# Side-chain swaps in a minibinder against an AtuA-like protein

The target was a bacterial AtuA-like ferredoxin-fold domain-containing protein.

Target sequence: MEKIYLREIAHGRSGDKGNISNICVYARDERDYEFIKEFLTVEKVKQHFKDMVKGDITRYEVESLKGFNFVLKDALGGGATTSLRLDSLGKSMGSAMMRIEIDKEDYMNYRKGIKNEK

Starting binder sequence: HPNMTPQEREIEALKLELWLAKMSKKMNGTLLTFKNLGKDARKIIEDIVANAIVEIGELEAELAAAKAQ

In silico complex, binder last:
Amino acid sequence: MEKIYLREIAHGRSGDKGNISNICVYARDERDYEFIKEFLTVEKVKQHFKDMVKGDITRYEVESLKGFNFVLKDALGGGATTSLRLDSLGKSMGSAMMRIEIDKEDYMNYRKGIKNEK
Amino acid sequence: HPNMTPQEREIEALKLELWLAKMSKKMNGTLLTFKNLGKDARKIIEDIVANAIVEIGELEAELAAAKAQ
Repeated sequence: MEKIYLREIAHGRSGDKGNISNICVYARDERDYEFIKEFLTVEKVKQHFKDMVKGDITRYEVESLKGFNFVLKDALGGGATTSLRLDSLGKSMGSAMMRIEIDKEDYMNYRKGIKNEK
Repeated sequence: HPNMTPQEREIEALKLELWLAKMSKKMNGTLLTFKNLGKDARKIIEDIVANAIVEIGELEAELAAAKAQ
């Protein structure tokens, strides 16, 4: 079973204040926006972070920018640990999200579908 | 580009970081216009926008310095 990382089709960037993390995710290719919208659900993100995020996760969809804004409450991995070491690890929660694995066959089938749609 | 010098790689990395900071400012600024954004989330997003503005300025200065080398 072949996998690709989310970072291969998206950019991710996080910011933190207190114990809340904000993760912006942008499709590298706007044609992938709908794939990411269906794949990168709140449930997927919650499963990925598990007990690192103890509070609610809300996804805001900003289609005009082909992206998503995740607000994660009670996020232990990104909050008070805003040390300079997070820069070497790729900016904490955003980098962690970009390591979410995608089934390569699912993605390739999506790309085939949009080429052949209609 | 596979044959870039270390300086050229730094410049391209700074350009990407700057683009991401500008996108974060746009994304979060747009979110502040949403009626369904809760009060506690709004306060956090406002702070993130403020931080993004500072970061953009810093990255622009770093990029200029890297190009001037």

The structures and outcomes that follow are computed predictions, plausible but not checked by measurement.

## Phe34Met

The first mutant put methionine in place of Phe34, a binder loop residue that rested against the target's Tyr60 and Val62. The verdict was unchanged predicted binding. Methionine only grazed target Tyr60 and Glu61, and binder Asn28 lost its hydrogen bond to target Asn22. Apparently the ring was dispensable. The starting sequence remained our working design.

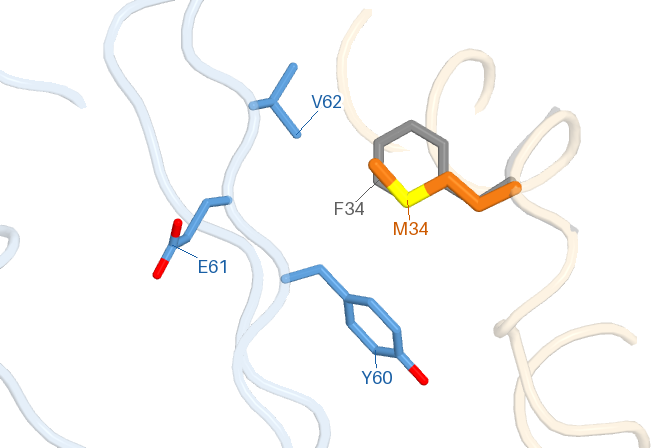
Phe34Met, with the old side chain in gray, the new one in orange, and target Tyr60, Glu61 and Val62 in blue. Dashes in these pictures mark polar contacts in a single prediction; a bond that most other predictions lack is treated as absent in the text.

## Glu55Gln

On the binder's second helix, Glu55 formed a salt bridge with target Arg13, and this swap removed its charge. With glutamine there, the modelled complex held together as before. A hydrogen bond to Arg13 replaced the salt bridge and may have compensated for it. Glutamate stayed.

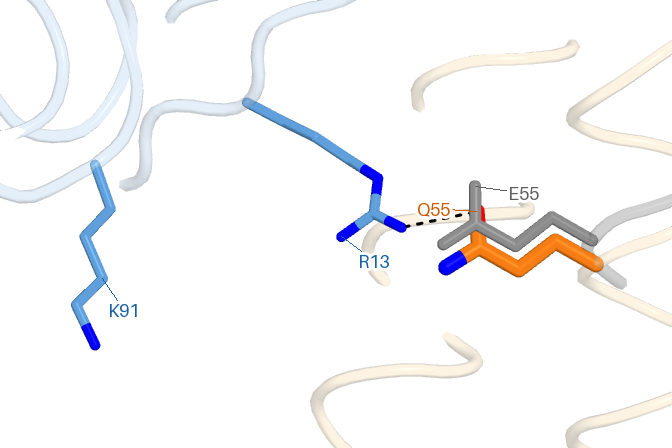
Glu55Gln, with target Arg13 and Lys91.

## Leu37Phe

Back in the binder's loop, Leu37 leaned on target Tyr60. With phenylalanine in its place, the mutant was predicted to bind as tightly as the working design. The ring met the same tyrosine, while binder Trp19 gained contact with target Tyr26 and binder Leu31 lost contact with target Asn69. Leucine seemed sufficient, and it remained.

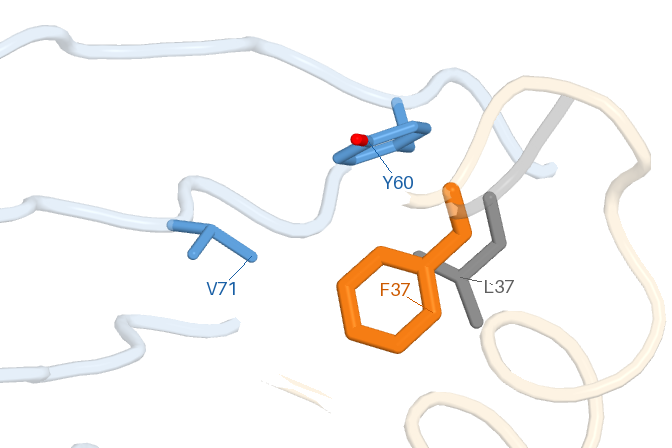
Leu37Phe, with target Tyr60 and Val71.

## Ser24Gln

Ser24, on the binder's first helix, made a backbone hydrogen bond to target Tyr26. The verdict on swapping it for glutamine was improved predicted binding. Gln24 lay against target Arg13 and hydrogen-bonded to it, although binder Met23 lost its backbone hydrogen bond to Tyr26. The likely advantage was reach, since glutamine can carry a polar group to partners too distant for serine. This mutant became the working design.

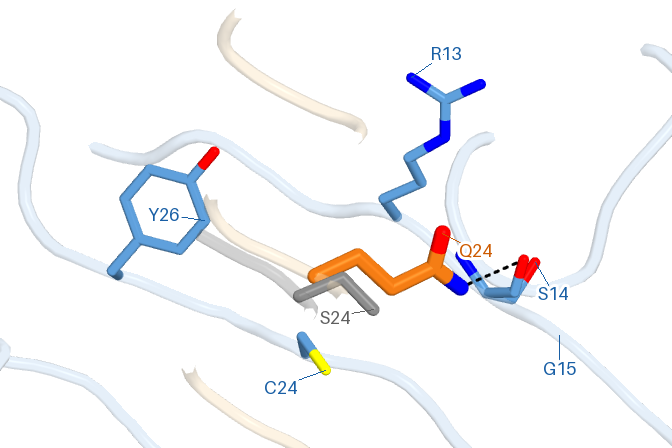
Ser24Gln, with target Arg13, Ser14, Gly15, Cys24 and Tyr26.

## Asp40Glu

Asp40, on the binder's second helix, just brushed target Ile20. After it was lengthened to glutamate, the complex kept about the same computed strength. Glu40 made only glancing contact with target Ile20 and Lys73, so it probably sat too near the edge of the interface to matter. The swap was not kept.

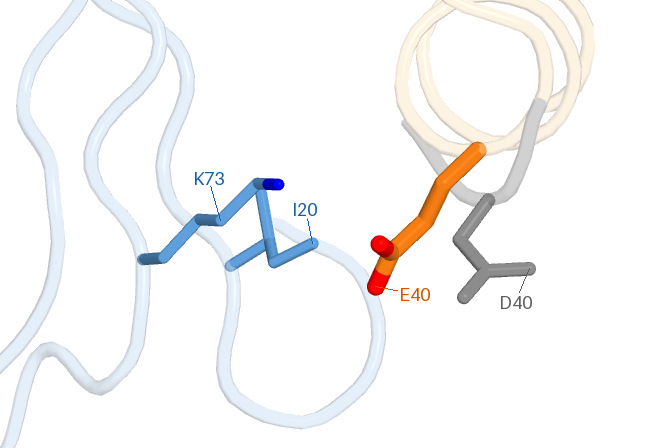
Asp40Glu, with target Ile20 and Lys73.

## Glu55Asp

Here binder Glu55, still salt-bridged to target Arg13, kept its charge but was shortened by one carbon. The resulting binder was expected to hold the target about as tightly as the working design. Asp55 scarcely reached Arg13, while binder Met23 recovered its backbone hydrogen bond to target Tyr26. In this setting the salt bridge looked expendable. The working design retained Glu55.

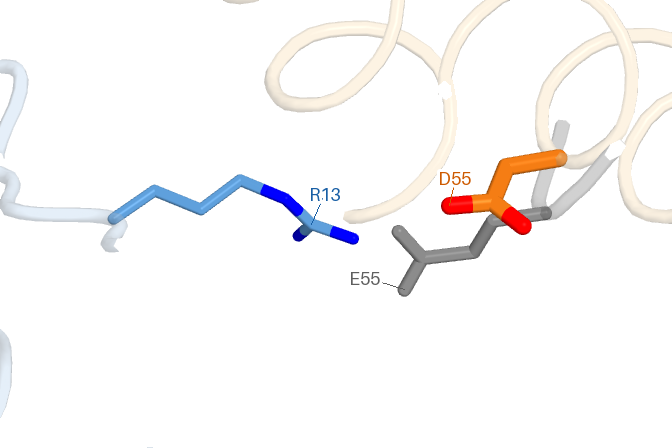
Glu55Asp, with target Arg13.

## Ile45His

Ile45, on the binder's second helix, sat against target Asn22. For histidine in its place, the computed verdict was unchanged binding. His45 touched target Tyr60 instead, and nearby contacts shuffled. Among them, binder Gln24 gained a hydrogen bond to Asn22, while binder Phe34 came away from Tyr60. Gains and losses may have cancelled, and isoleucine stayed.

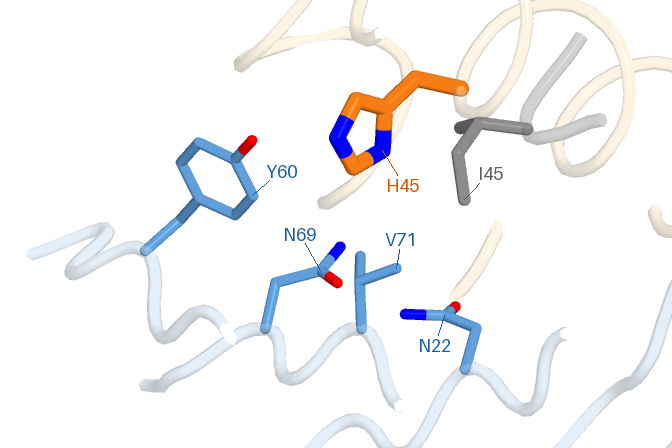
Ile45His, with target Asn22, Tyr60, Asn69 and Val71.

## Leu20Tyr

On the binder's first helix, Leu20 lay across target His11 and Arg13. With tyrosine there, the predicted complex was about as stable as before. Tyr20 kept both contacts and added a hydrogen bond to His11, and binder Met23 regained its backbone bond to target Tyr26. Why no benefit? Perhaps the new bonds merely replaced bonds to water. The swap was left behind.

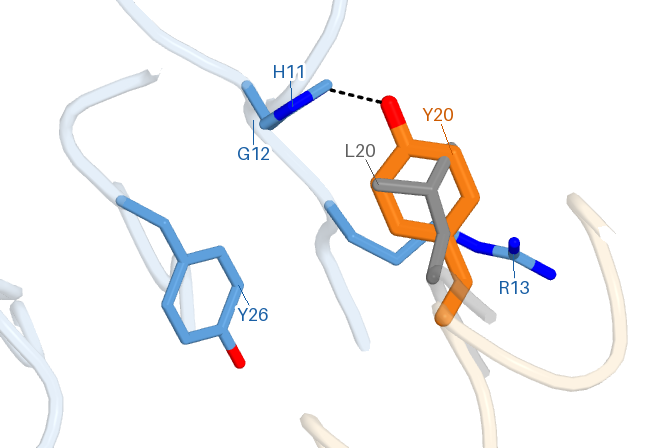
Leu20Tyr, with target His11, Gly12, Arg13 and Tyr26.

## Met23Glu

One helical turn along, binder Met23 rested on the ring of target Tyr26. Swapping it for glutamate gave a binder predicted to be looser than the working design. Glu23 still touched Tyr26, and binder Phe34 even gained contact with target Val62, so the contacts alone did not explain the loss. A plausible cause was the cost of partly burying a charge against a nonpolar surface. Methionine stayed.

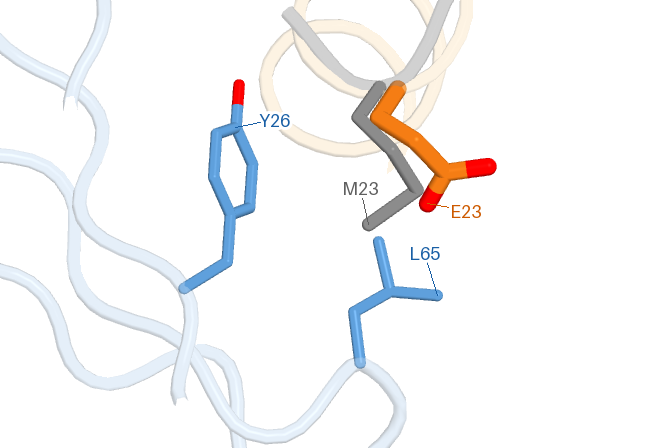
Met23Glu, with target Tyr26 and Leu65.

## Glu17Gln

Binder Glu17 reached from the first helix to make its own salt bridge with target Arg13. The verdict on neutralizing it to glutamine was unchanged predicted binding. Gln17 hardly met the arginine, which suggested that this bridge contributed little, perhaps because Arg13 had other partners on the binder. The working design kept Glu17.

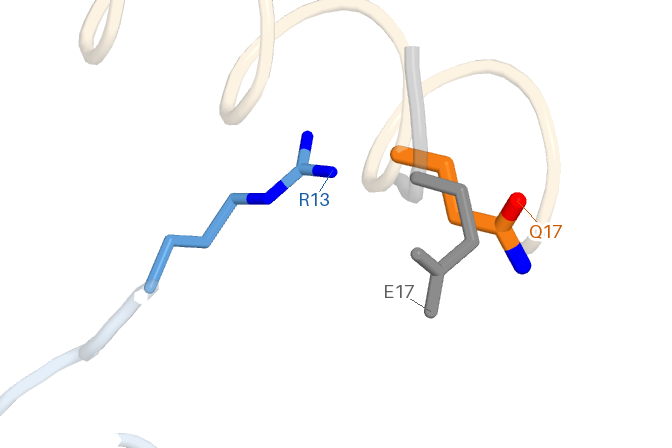
Glu17Gln, with target Arg13.

## Ile48Met

Ile48, on the binder's second helix, contacted target Gly15 and Asn22, and this mutant made it methionine. Owing to the swap, the modelled complex strengthened. Met48 kept both contacts and extended to target Asp16 and Lys17, although binder Phe34, Ile44 and Ile45 lost contact with target Tyr60, Lys17 and Asn22, respectively. A flexible, unbranched chain probably followed this stretch of strand better than isoleucine could. Met48 joined Gln24 in the working design.

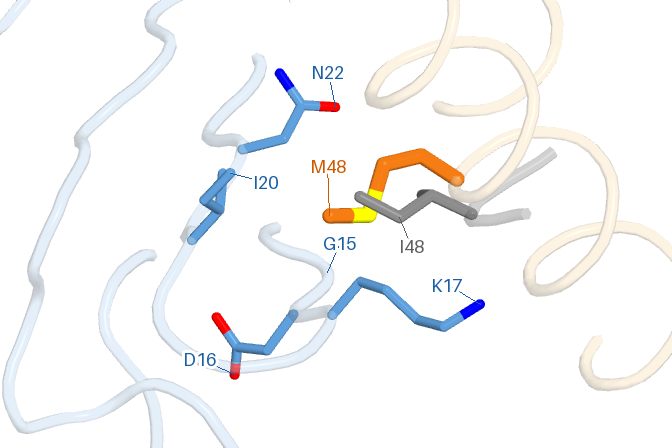
Ile48Met, with target Gly15, Asp16, Lys17, Ile20 and Asn22.

## Glu55Asp alongside Met48

Binder Glu55, with its salt bridge to target Arg13, was again shortened to aspartate, now with Met48 present. The mutant was predicted to bind more tightly than the working design. Asp55 kept the salt bridge and also nestled against the arginine.

Remember that the same swap had made no clear difference alongside Ile48. Met48, two turns away, may have seated the helix so that the shorter acid could reach its partner. Asp55 was carried forward.

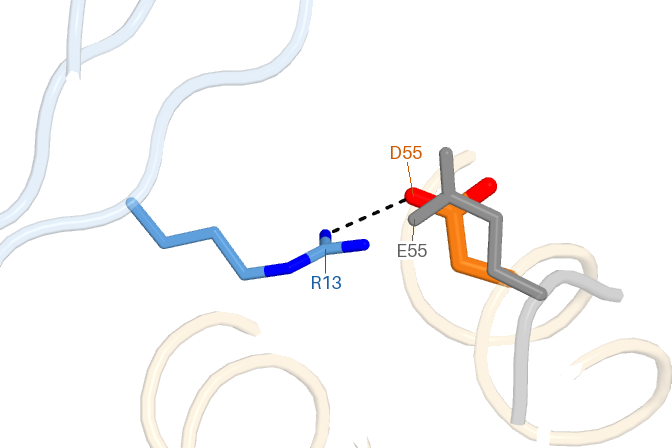
Glu55Asp, shown beside target Arg13.

## Phe34Tyr

By now, Phe34 in the binder's loop only skimmed target Glu61 and Val62. The verdict on tyrosine, which added a hydroxyl, was unchanged computed binding. Tyr34 hydrogen-bonded to the backbone of Glu61, but such a bond from a loop may gain little in competition with water. Phenylalanine remained.

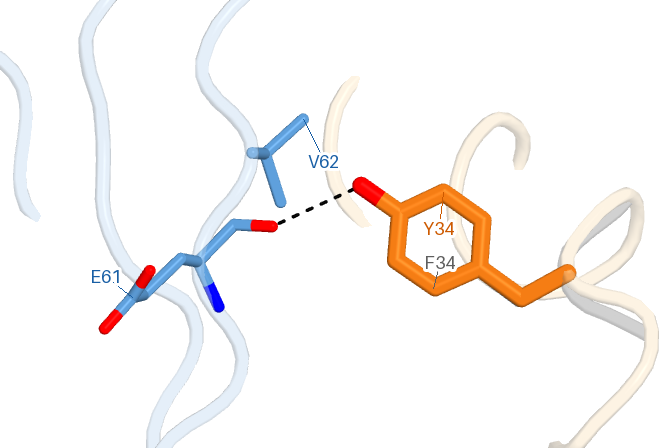
Phe34Tyr, with target Glu61 and Val62.

## Lys26Ile

Lys26, on the binder's first helix, lay against Leu65 in a target loop. After the swap to isoleucine, the complex was predicted to hold as before. Ile26 touched the same leucine, so lysine's hydrocarbon stem probably already supplied what that contact needed. Binder Asp55 also lost its snug fit against target Arg13 while keeping the salt bridge, which cautions us against crediting that fit alone for the earlier gain. Lysine stayed.

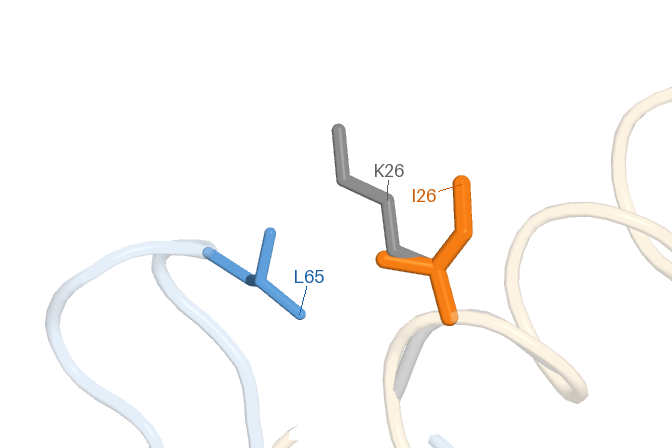
Lys26Ile, with target Leu65.

## Leu31Val

Near the end of the binder's first helix, Leu31 pressed on target Tyr60 and Asn69. Trimming it to valine produced a binder expected to be tighter than the working design. Val31 kept both contacts, and binder Phe34 settled back onto Tyr60. The smaller side chain may have let its neighbors fit more closely against the target's strands. Val31 entered the working design.

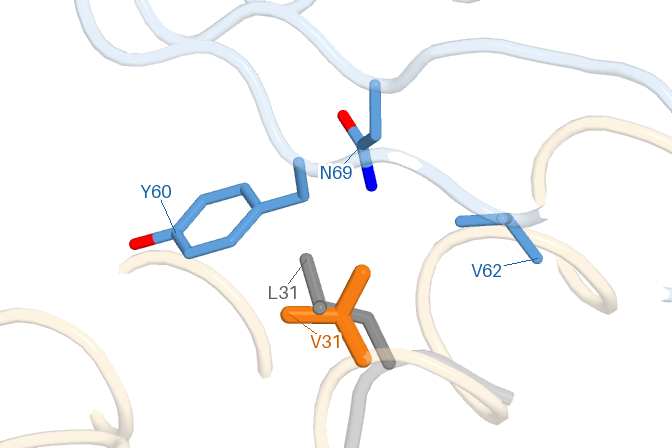
Leu31Val, with target Tyr60, Val62 and Asn69.

## Met23Gly

Binder Met23 now touched target Tyr26 and Leu65 and made a backbone hydrogen bond to Tyr26. Glycine removed the side chain altogether, and the verdict was unchanged predicted binding. Of those contacts, only the backbone bond survived. Binder Gln24 also traded its hydrogen bonds with target Asn22 for closer engagement with target Arg13.

Compare this with glutamate at the same position. Although the surrounding sequence differed, that penalty probably came from adding a charge more than from losing methionine. Glycine was not adopted.

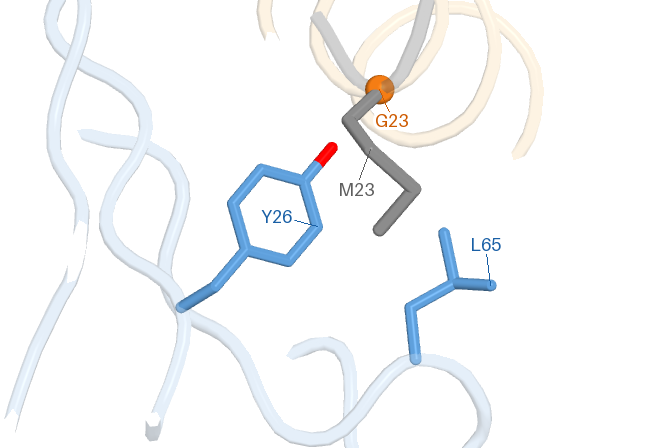
Met23Gly, with target Tyr26 and Leu65.

## Thr30Ser

Thr30, on the binder's first helix, rested against target Val62, and serine took away its methyl group. The modelled complex stayed about as strong. Ser30 made only faint contact with target Val62 and Leu65, and binder Met23 lost its backbone bond to target Tyr26. Neither the methyl nor that bond seemed essential. Threonine was retained.

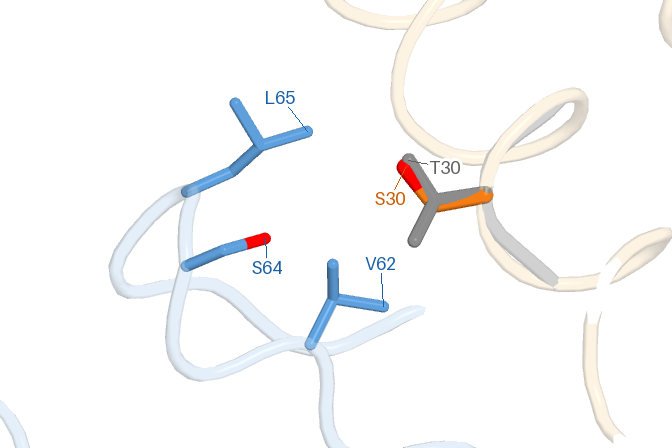
Thr30Ser, with target Val62, Ser64 and Leu65.

## Ala21Trp

Ala21, on the binder's first helix, sat against target Arg13. With tryptophan there, the mutant was predicted to bind far more loosely than the working design. Trp21 still touched Arg13, but binder Leu20 lost contact with target Tyr26, and binder Gln24 lost its hydrogen bonds to the side chain and backbone of target Asn22.

Gln24 leaned on Arg13 instead, and binder Asp40 gained a salt bridge to target Lys73, but these did not compensate. The bulky ring most likely crowded a spot suited to a small residue. Alanine stayed.

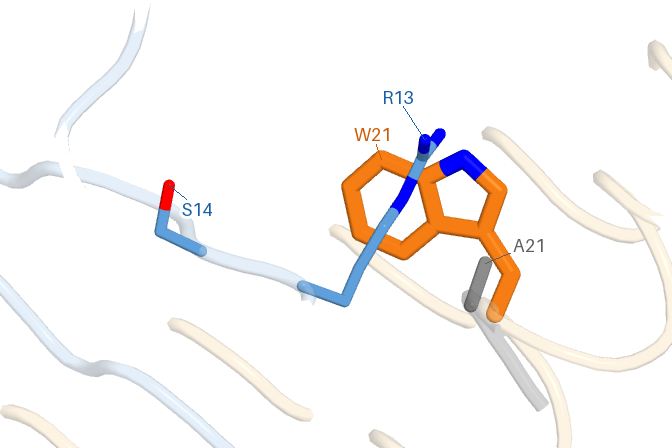
Ala21Trp, with target Arg13 and Ser14.

## Leu16Lys

Leu16, on the binder's first helix, had only a light contact with target His11. The verdict on lysine was unchanged predicted binding. Lys16 came near target Arg28, another positive charge, but a flexible side chain at the rim may be screened well enough by water to tolerate that. The swap was not kept.

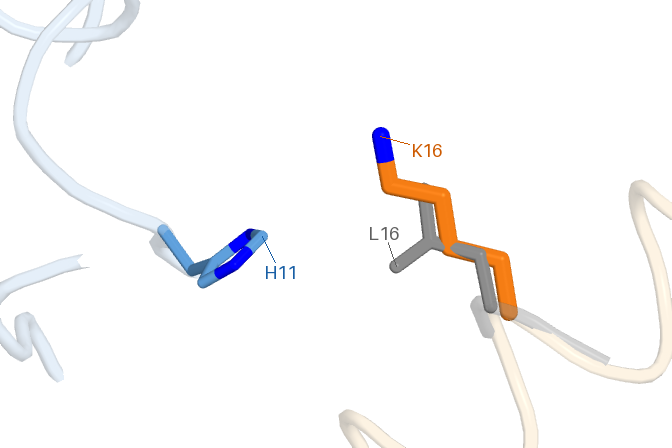
Leu16Lys, with target His11.

## Ser24Gln, Leu31Val, Ile48Met and Glu55Asp together

The best design overall carried these four swaps. It ranked far above the start in predicted binding, and its interface was modelled with confidence.

Final binder sequence: HPNMTPQEREIEALKLELWLAKMQKKMNGTVLTFKNLGKDARKIIEDMVANAIVDIGELEAELAAAKAQ

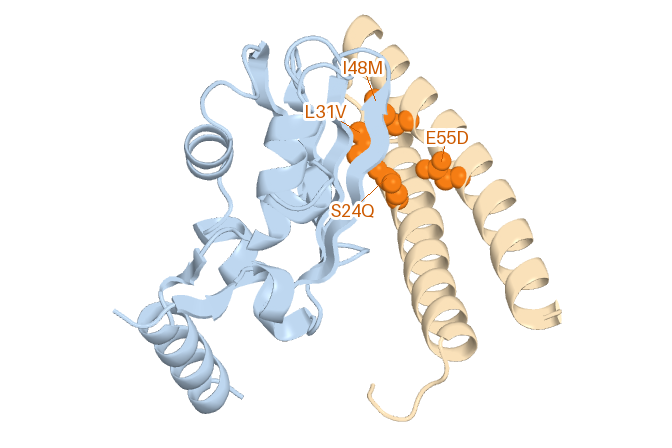
The whole final complex, with the target in pale blue, the binder in pale orange, and the side chains that differ from the start as orange spheres.

So what did this target want from a binder? On the binder's first helix, the predictions favored a long polar side chain at position 24, where glutamine ended up hydrogen-bonding to target Arg13 and Asn22. They also favored a compact nonpolar one at 31, against target Tyr60 and Asn69. Between these, binder Met27 covered a broad target patch including Tyr26, Val62 and Phe68, and binder Asn28 hydrogen-bonded to target Asn22 and Asn69. Both looked central, though neither was swapped.

On the binder's second helix, the predictions favored flexible methionine at 48, which finally lay against target Ile20 and Asn22. With it in place, they preferred the shorter acid at 55, paired with target Arg13. Binder Glu17 also bridged to Arg13, though its charge seemed optional, and binder Asp47 paired with target Lys17.

The swaps in the binder's loop and at the rim made little computed difference, even when one added a hydrogen bond. What the predictions disfavored was a negative charge at binder position 23, beside target Tyr26, and above all a bulky ring at binder position 21, where small alanine fitted against target Arg13.